# Substitutions in a nanobody against a GIY-YIG domain protein

The target was a GIY-YIG domain-containing protein from the Patescibacteria group.

Target sequence: MYYVYLLKSVRKPERIYIGSTKDLKKRLQEHNSNKSHFTKNYSPWELIYYEAYKSEKDARVRESKLKQHGKGKQELKKRLLFSLQKGAG

Starting nanobody, numbered sequentially along the chain: QVQLVESGGGLVQAGGSLRLSCAASGFSSSEQFVAWFRRAPGKEREFVAAITVIRDRTFYTDSVKGRFTISRDHAKNTVSLQMNSLRPEDTAVYYCAAQGWREDDYFTKWYWGQGTRVTVSA

The predicted pose of the binder on its target:
Amino acid sequence: MYYVYLLKSVRKPERIYIGSTKDLKKRLQEHNSNKSHFTKNYSPWELIYYEAYKSEKDARVRESKLKQHGKGKQELKKRLLFSLQKGAG
Amino acid sequence: QVQLVESGGGLVQAGGSLRLSCAASGFSSSEQFVAWFRRAPGKEREFVAAITVIRDRTFYTDSVKGRFTISRDHAKNTVSLQMNSLRPEDTAVYYCAAQGWREDDYFTKWYWGQGTRVTVSA
């Protein structure tokens, strides 16, 4: 399975990150290890949403569309109201 | 089951120091990090500092960098927050929290202590 995921920063809860991976636990550990150039300034991260795809290509297309400016990301955020609230939990 | 108990809160003058401790029990290999949060009167709870279970990587909110130090004692299973150069705006109830993986999916869950009060007087 291939996953498209959304992270929320624990330290700065207004910050989100979208990515894709075949291994969610390994990828989150990488984001929280201070090794990722972009994500290190907002670590630690928590996983708040993921979608699973059988096809890697479908996952990559979805990731690309979510990262673009437009309605797709905003519509997803509206479905995550409680997950995107400030604070842990 | 994870249980967290904070201690070390109290009243201190501005410029002073306090050391908070969080005794943790019931941790498994699935815990990702332990964090301190604080809640000032009339405010939402905010992140202060965190330390990862693997490799003891530390993170701080900007307002406490250089003044606060988070650390672990692996033998005693405790997490400490050394707070130096305290200011009145640091007055809050401080909470210890842990985040770990849920067993049945890829999501995480939080465990919370009851909090310890810190008051910093001018």

All structures and outcomes here came from computed predictions of the interface, not from measurements of binding.

## Mutant 1

The nanobody received leucine in place of Phe59 in CDR2 and arginine in place of Phe107 in CDR3. Phe59 had rested on the target's loop residues Ser43 and Pro44, and Phe107 had lain along the target's Leu47 through Tyr50.

The pair was predicted to be deleterious, so the starting design remained the parent sequence. Leu59 kept both partners, but Arg107 found no stable one. Putting a charge against a largely hydrophobic strand was a plausible cost, although the smaller side chain at 59 may have contributed.

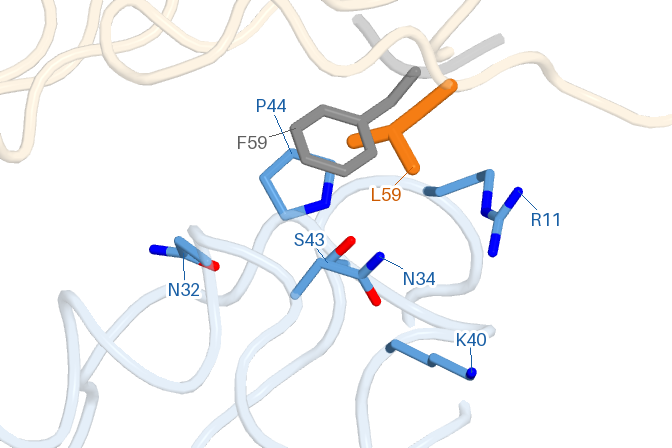
Leucine (orange) in place of Phe59 (gray), with target residues including Ser43 and Pro44 in blue. Throughout, dashed lines are the polar contacts of just the one model drawn; the discussion ignores those that don't recur across predictions.

## Mutant 2

This mutant carried aspartate in place of Arg55, which sat near the like charge of target Lys35, and lysine in place of Thr108, which grazed target Glu46 and Leu47.

It was predicted to be deleterious and was dropped. Asp55 only brushed target Ser33 and Asn34, making no salt bridge, and Lys108 scarcely reached target Leu28. The binder's Phe47 left target Pro44, and its Tyr60 lost a backbone hydrogen bond to target Arg11. These losses may have outweighed any relief from repulsion.

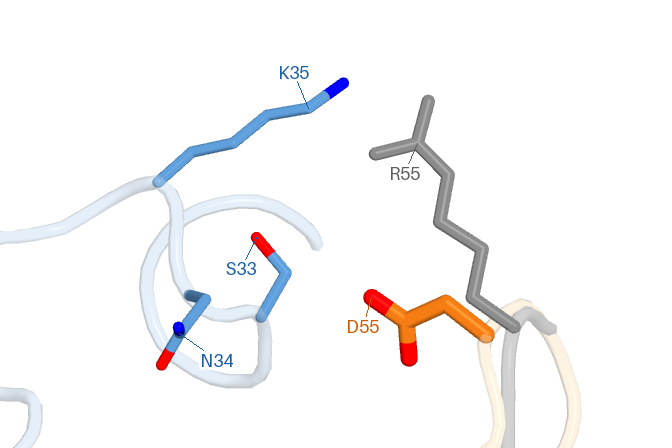
Aspartate in place of Arg55, beside target Ser33, Asn34 and Lys35.

## Mutant 3

Next came leucine in place of Phe33, a CDR1 residue lying against target Pro44, and serine in place of Thr108, at the fringe of target Glu46 and Leu47.

Together they were predicted to be deleterious, and the parent sequence stood. Both smaller side chains kept their predecessors' partners, so the contacts did not explain the result.

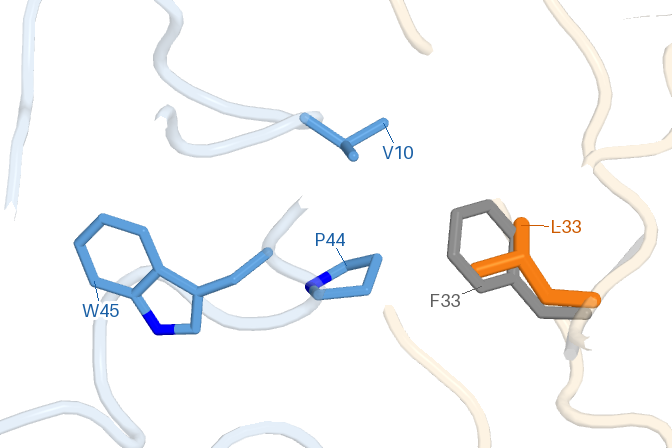
Leucine in place of Phe33, with target Val10, Pro44 and Trp45.

## Mutant 4

Both substitutions fell in CDR3: methionine in place of Gln99, which lightly touched target Trp45 and Glu46, and aspartate in place of Glu103, which had no consistent partner.

This combination was predicted to be beneficial and became the parent sequence. Met99 settled against target Glu46, while Asp103 stayed free. The binder's Arg57 gained packing with target Asn34, and its Trp101 with target Leu47, although its Phe107 came off the strand. Methionine may have suited the aliphatic part of the glutamate, but neither substitution was tested alone.

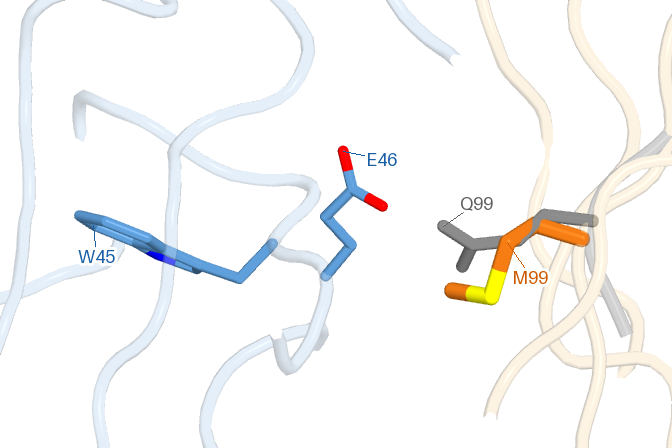
Methionine in place of Gln99, next to target Trp45 and Glu46.

## Mutant 5

Here the binder had asparagine in place of Arg57 and proline in place of Trp101. The CDR2 arginine had hydrogen-bonded to target Asn34, and the CDR3 tryptophan had covered target Lys25, Leu28 and Leu47.

The predicted effect was deleterious, and neither was kept. Asn57 merely skirted the target's Asn32 to Asn34, Pro101 made no lasting contact, and the binder's Tyr106 lost target Tyr3. Besides offering less surface, proline restricts the backbone and may have reshaped CDR3.

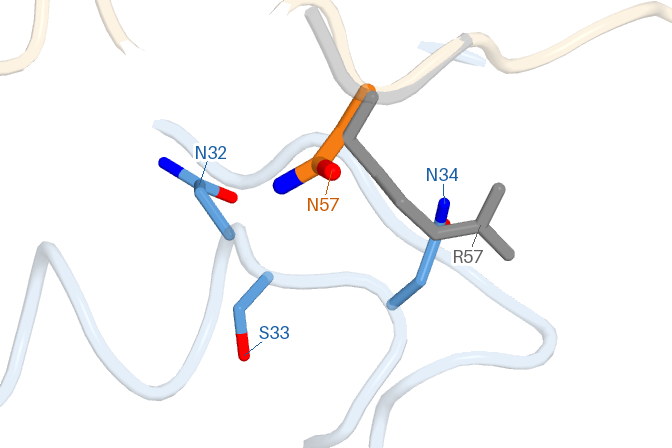
Asparagine in place of Arg57, near target Asn32, Ser33 and Asn34.

## Mutant 6

Four conservative substitutions came together: tyrosine in place of Phe33, lysine in place of both Arg55 and Arg102, and phenylalanine in place of Tyr106. Phe33 had contacted target Val10 and Pro44, and the arginines had been near target Lys35 and Lys25, respectively. Tyr106 had nestled among target Tyr3, Leu24, Lys25 and Tyr50.

The set was predicted to be deleterious and was discarded. Phe106 preserved the tyrosine's packing, but Tyr33 held only target Pro44, and neither lysine engaged. The binder's Ala50 and Met99 also lost their packing, so several small losses may have added up.

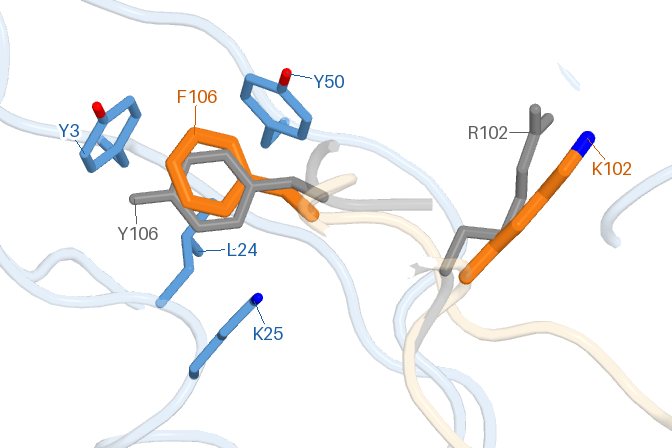
Phenylalanine in place of Tyr106 and lysine in place of Arg102, with target Tyr3, Leu24, Lys25 and Tyr50.

## Mutant 7

This mutant had phenylalanine in place of both Gln32 and Trp101, valine in place of Phe59, and tryptophan in place of Tyr106. Gln32 and Trp101 had shared Leu28 on the target's helix, Phe59 had covered target Ser43 and Pro44, and Tyr106 had bridged that helix and the target's Tyr3 and Tyr50.

Predicted to be deleterious, it left the parent sequence unchanged. Phe32 added target Gln29, but Phe101 lost target Leu47, Trp106 lost target Tyr3, and Val59 hardly reached the target. Valine was probably too short, though the blame could not be apportioned.

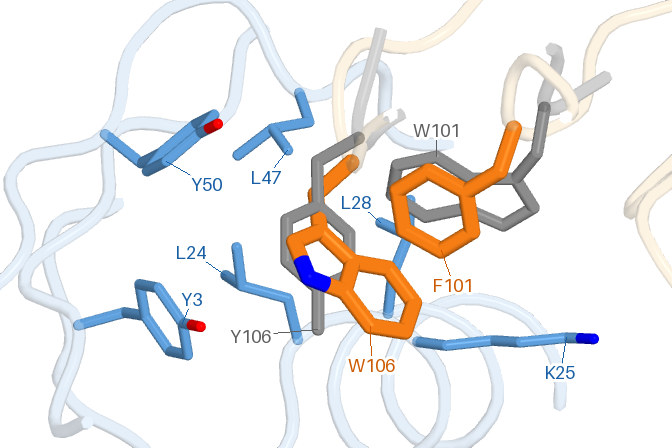
Tryptophan in place of Tyr106 and phenylalanine in place of Trp101, with target Tyr3, Lys25, Leu28 and Tyr50.

## Mutant 8

The substitutions were tyrosine in place of Ala50, aspartate in place of Arg57, tryptophan in place of Met99 and tyrosine in place of Trp110. The first three positions had touched target Pro44, Asn34 and Glu46, respectively. Trp110 had spanned target Val10, Glu46, Ala88 and Gly89 and hydrogen-bonded to the glutamate.

This mutant was predicted to be strongly deleterious and was set aside. It could not be placed reliably on the target, so there were no new contacts to read. Crowding at binder positions 50 and 99 and loss of the Trp110 indole were all possible causes.

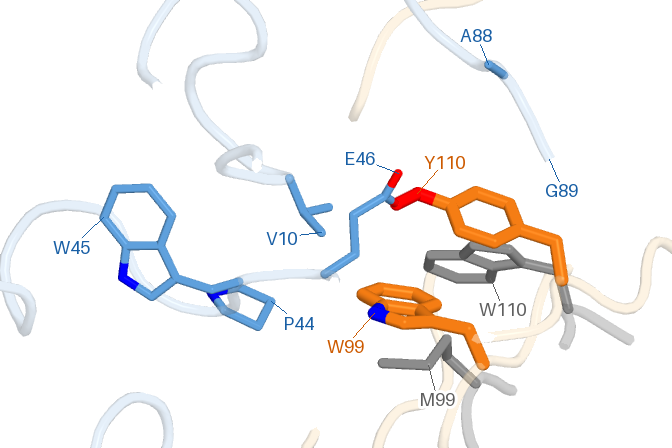
Tyrosine in place of Trp110 and tryptophan in place of Met99, with target Val10, Trp45, Glu46 and Ala88.

## Mutant 9

Leucine in place of Phe33 returned, now with valine in place of Phe107. In the parent sequence, Phe33 touched target Val10 and Pro44, while Phe107 had no stable partner.

The two were predicted to be beneficial, and both were carried forward. Leu33 kept only target Pro44, but Val107 fitted against target Leu47 and Tyr50. The binder's Thr108 formed a backbone-to-backbone hydrogen bond with target Leu47, and its Gln32 bonded to target Gln29. Valine favors an extended backbone and may have helped CDR3 pair with the strand. Since Leu33 also appeared in mutant 3, its value seemed to depend on the accompanying substitutions.

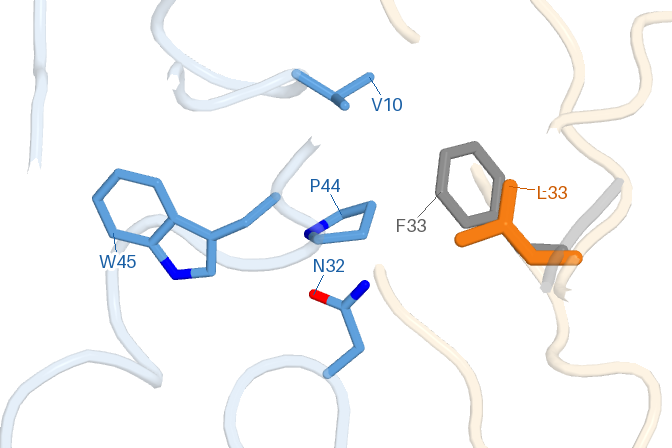
Leucine in place of Phe33, among target Val10, Asn32, Pro44 and Trp45.

## Mutant 10

The binder took phenylalanine in place of Ala50, tyrosine in place of Arg57, glutamate in place of Trp101 and tryptophan in place of Thr108. Ala50 had grazed target Pro44, Arg57 had been near target Lys35, Trp101 had leaned on target Lys25 and Leu28, and Thr108 had bonded to the backbone of target Leu47.

The effect was predicted to be severely deleterious, and the parent sequence was retained. No dependable binding arrangement emerged. Large rings may not have fitted where alanine and threonine had been, but that remained conjecture.

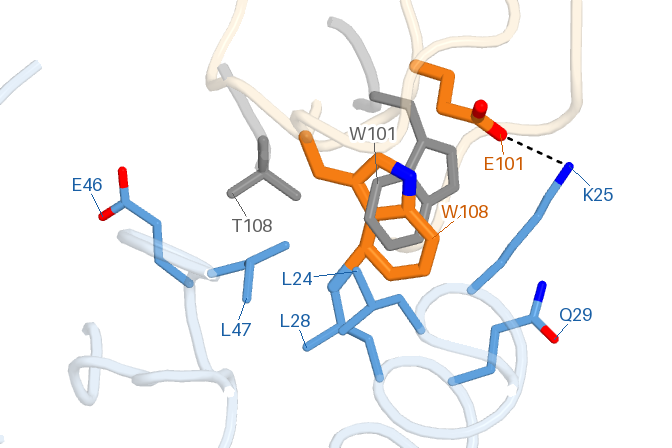
Tryptophan in place of Thr108 and glutamate in place of Trp101, with target Lys25, Leu28, Glu46 and Leu47.

## Mutant 11

This mutant combined aspartate in place of Ser30, methionine in place of Gln32, threonine in place of Arg57 and valine in place of Trp101. Ser30 had lacked a partner, Gln32 had hydrogen-bonded to target Gln29, Arg57 had faced the positive charge of target Lys35, and Trp101 had covered target Lys25 and Leu28.

It was predicted to be beneficial and took over as the parent sequence. Met32 lay across target Leu28 and Gln29, and Val101 met target Lys25 through packing and a backbone hydrogen bond. Asp30 and Thr57 made only glancing contacts. The binder's Asp103 gained a salt bridge to target Lys25 and its Asp105 a backbone hydrogen bond to target Tyr50, although Val107's packing and Thr108's backbone pairing were lost. A smaller residue at 101 may have let CDR3 settle around the lysine, and removing Arg57 may have eased repulsion, but no substitution was isolated.

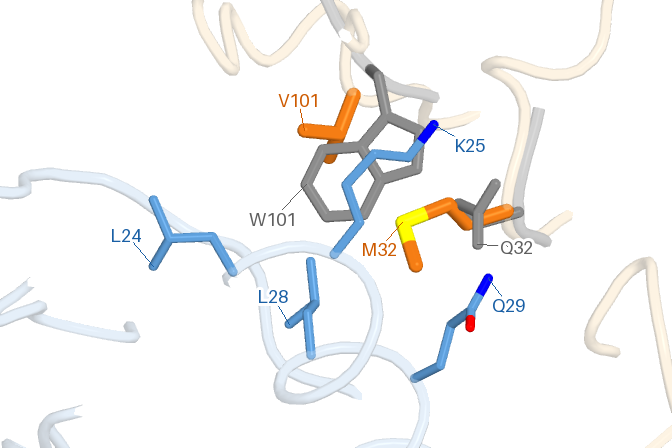
Valine in place of Trp101 and methionine in place of Gln32, along target Leu24, Lys25, Leu28 and Gln29.

## Mutant 12

Leucine in place of Phe59 was joined by glycine in place of Met99, leucine in place of Arg102 and asparagine in place of Asp103. Phe59 had contacted target Asn32, Ser43 and Pro44. Met99 had brushed target Trp45, and Arg102 had grazed target Lys25, the salt-bridge partner of the binder's Asp103.

These were predicted to be strongly deleterious and were not kept. The modelled complex was too uncertain to interpret. Asparagine could not have preserved the salt bridge, however, and glycine may have loosened CDR3.

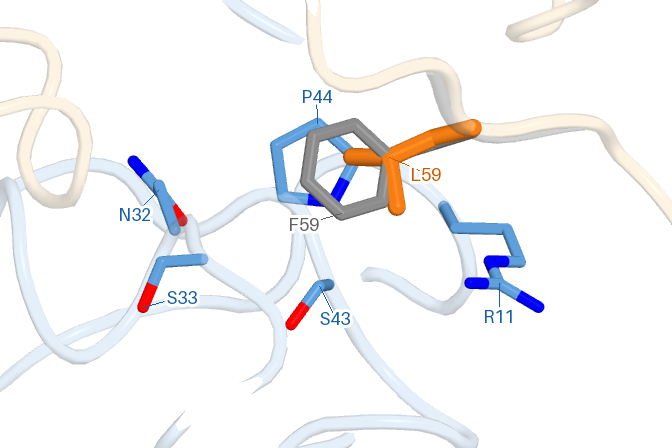
Leucine in place of Phe59, overlaid on the parent's pose near target Asn32, Ser43 and Pro44.

## Mutant 13

Tyrosine in place of Phe59 came with glutamate in place of Trp110. Phe59 had sat against target Asn32, Ser43 and Pro44, and Trp110 against target Val10, Glu46, Ala88 and Gly89.

A strongly deleterious effect was predicted, so the parent sequence stayed. Tyr59 kept target Ser43 and Pro44 and hydrogen-bonded to the backbone of target Asn32, but Glu110 put a negative charge beside target Glu46. The nanobody shifted, its Met32 leaving the helix and its Phe37 leaving target Ala88. Exchanging a well-packed indole for a repulsive carboxylate was the likelier cause.

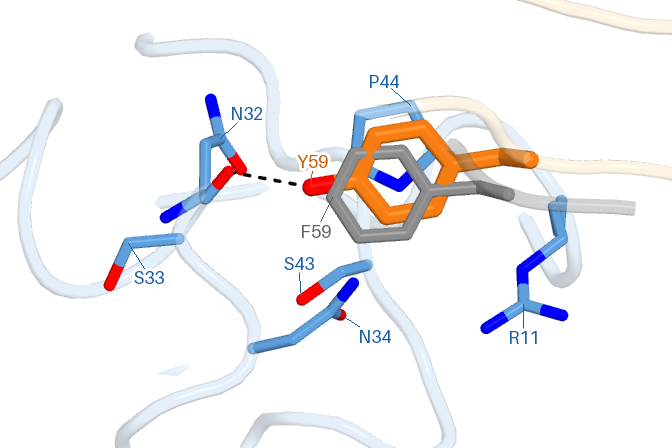
Tyrosine in place of Phe59, beside target Asn32, Ser43 and Pro44.

## Mutant 14

Here there was glutamine in place of Asp30, glutamate in place of Arg102, leucine in place of Asp105 and methionine in place of Trp110. Asp30 and Arg102 had skimmed target Lys25, Asp105 had made a backbone hydrogen bond to target Tyr50, and Trp110 had bonded to target Glu46 while covering the adjacent loops.

The mutant was predicted to be highly deleterious and was rejected. Its position on the target was unresolved, leaving the cause open. It did share the loss of Trp110 with mutants 8 and 13, which suggested that this ring was hard to replace.

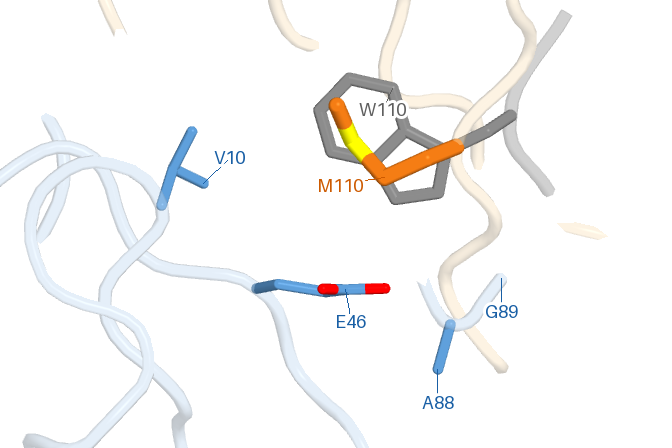
Methionine in place of Trp110, with target Val10, Glu46, Ala88 and Gly89.

## Mutant 15

CDR3 received aspartate in place of Val101 and tryptophan in place of Tyr106. Both old residues had touched target Lys25, and the tyrosine also target Tyr3, Leu24 and Tyr50.

The pair was predicted to be strongly deleterious and went no further. Asp101 made no persistent contact despite the nearby lysine, and the binder's Asp103 lost its salt bridge. Trp106 missed target Tyr3, as in mutant 7. Holding the lysine seemed to depend more on loop geometry than on extra negative charge.

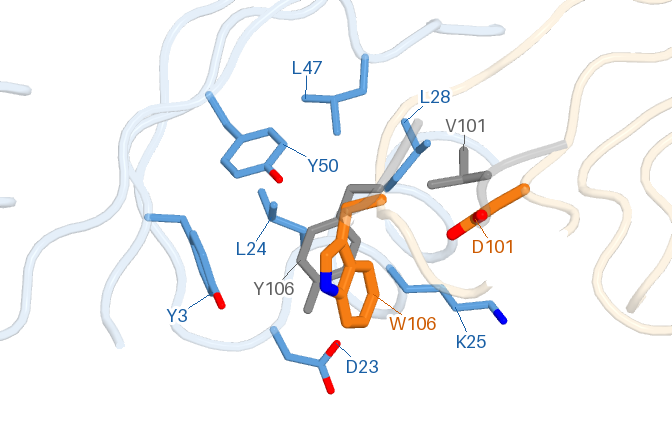
Tryptophan in place of Tyr106 and aspartate in place of Val101, around target Tyr3, Leu24, Lys25 and Tyr50.

## Mutant 16

This mutant had lysine in place of Thr57, which bordered the target's Asn32 to Asn34, and alanine in place of Val101, which held target Lys25.

It was predicted to be severely deleterious, and the parent sequence stood. Lys57 hydrogen-bonded to target Asn34, but Ala101 disengaged. The binder's Met32, Phe37 and Phe59 lost target Gln29, Val10 and Asn32, respectively. Alanine was perhaps too small to seat the loop, and a restored positive charge near target Lys35 may have added to the cost.

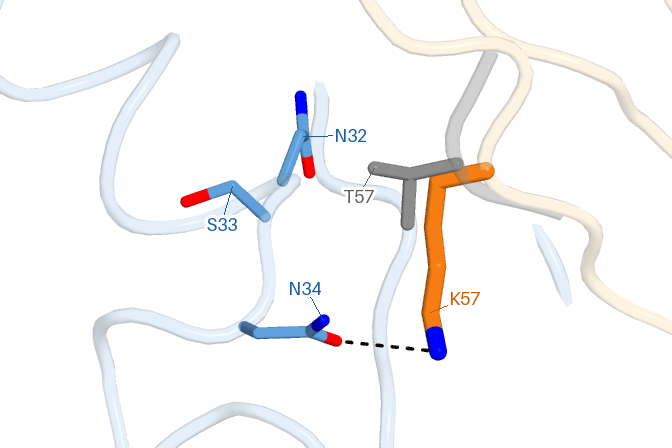
Lysine in place of Thr57, near target Asn32, Ser33 and Asn34.

## The best design and what the target favored

Mutant 11, which inherited the substitutions of mutants 4 and 9, was the best design. It was predicted to be far better than the starting nanobody, with a confidently modelled interface.

Final sequence: QVQLVESGGGLVQAGGSLRLSCAASGFSSDEMLVAWFRRAPGKEREFVAAITVIRDTTFYTDSVKGRFTISRDHAKNTVSLQMNSLRPEDTAVYYCAAMGVRDDDYVTKWYWGQGTRVTVSA

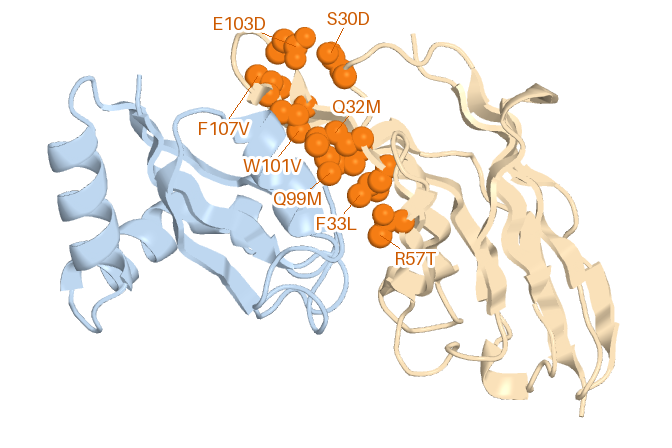
The whole final complex, with the target pale blue, the binder pale orange and the substituted side chains as orange spheres.

Along the target's helix, the predictions favored aliphatic side chains and a well-placed acid. The binder's Met32 covered target Leu28 and Gln29, while its Val101 and Asp103 held target Lys25. Its Tyr106 linked that helix to target Tyr3 and Tyr50. Beside the strand, compact residues were preferred, with valine at binder position 107 flanked by the hydrogen-bonding Asp105 and Thr108.

Over the target's loops, the predictions favored hydrophobic cover. The binder's Leu33, Phe47 and Phe59 gathered around target Pro44, and its Phe37, Trp110 and Trp112 around target Ala88. Trp110, which also reached target Val10 and hydrogen-bonded to target Glu46, looked especially worth keeping.

The predictions disfavored mutants that replaced Trp110, shrank Phe59, put large rings at binder positions 50 or 108, or put tryptophan at 106. The same went for arginine at 107 and for proline, alanine or an acid at 101. Because every mutant carried several substitutions, these preferences were inferred from combinations.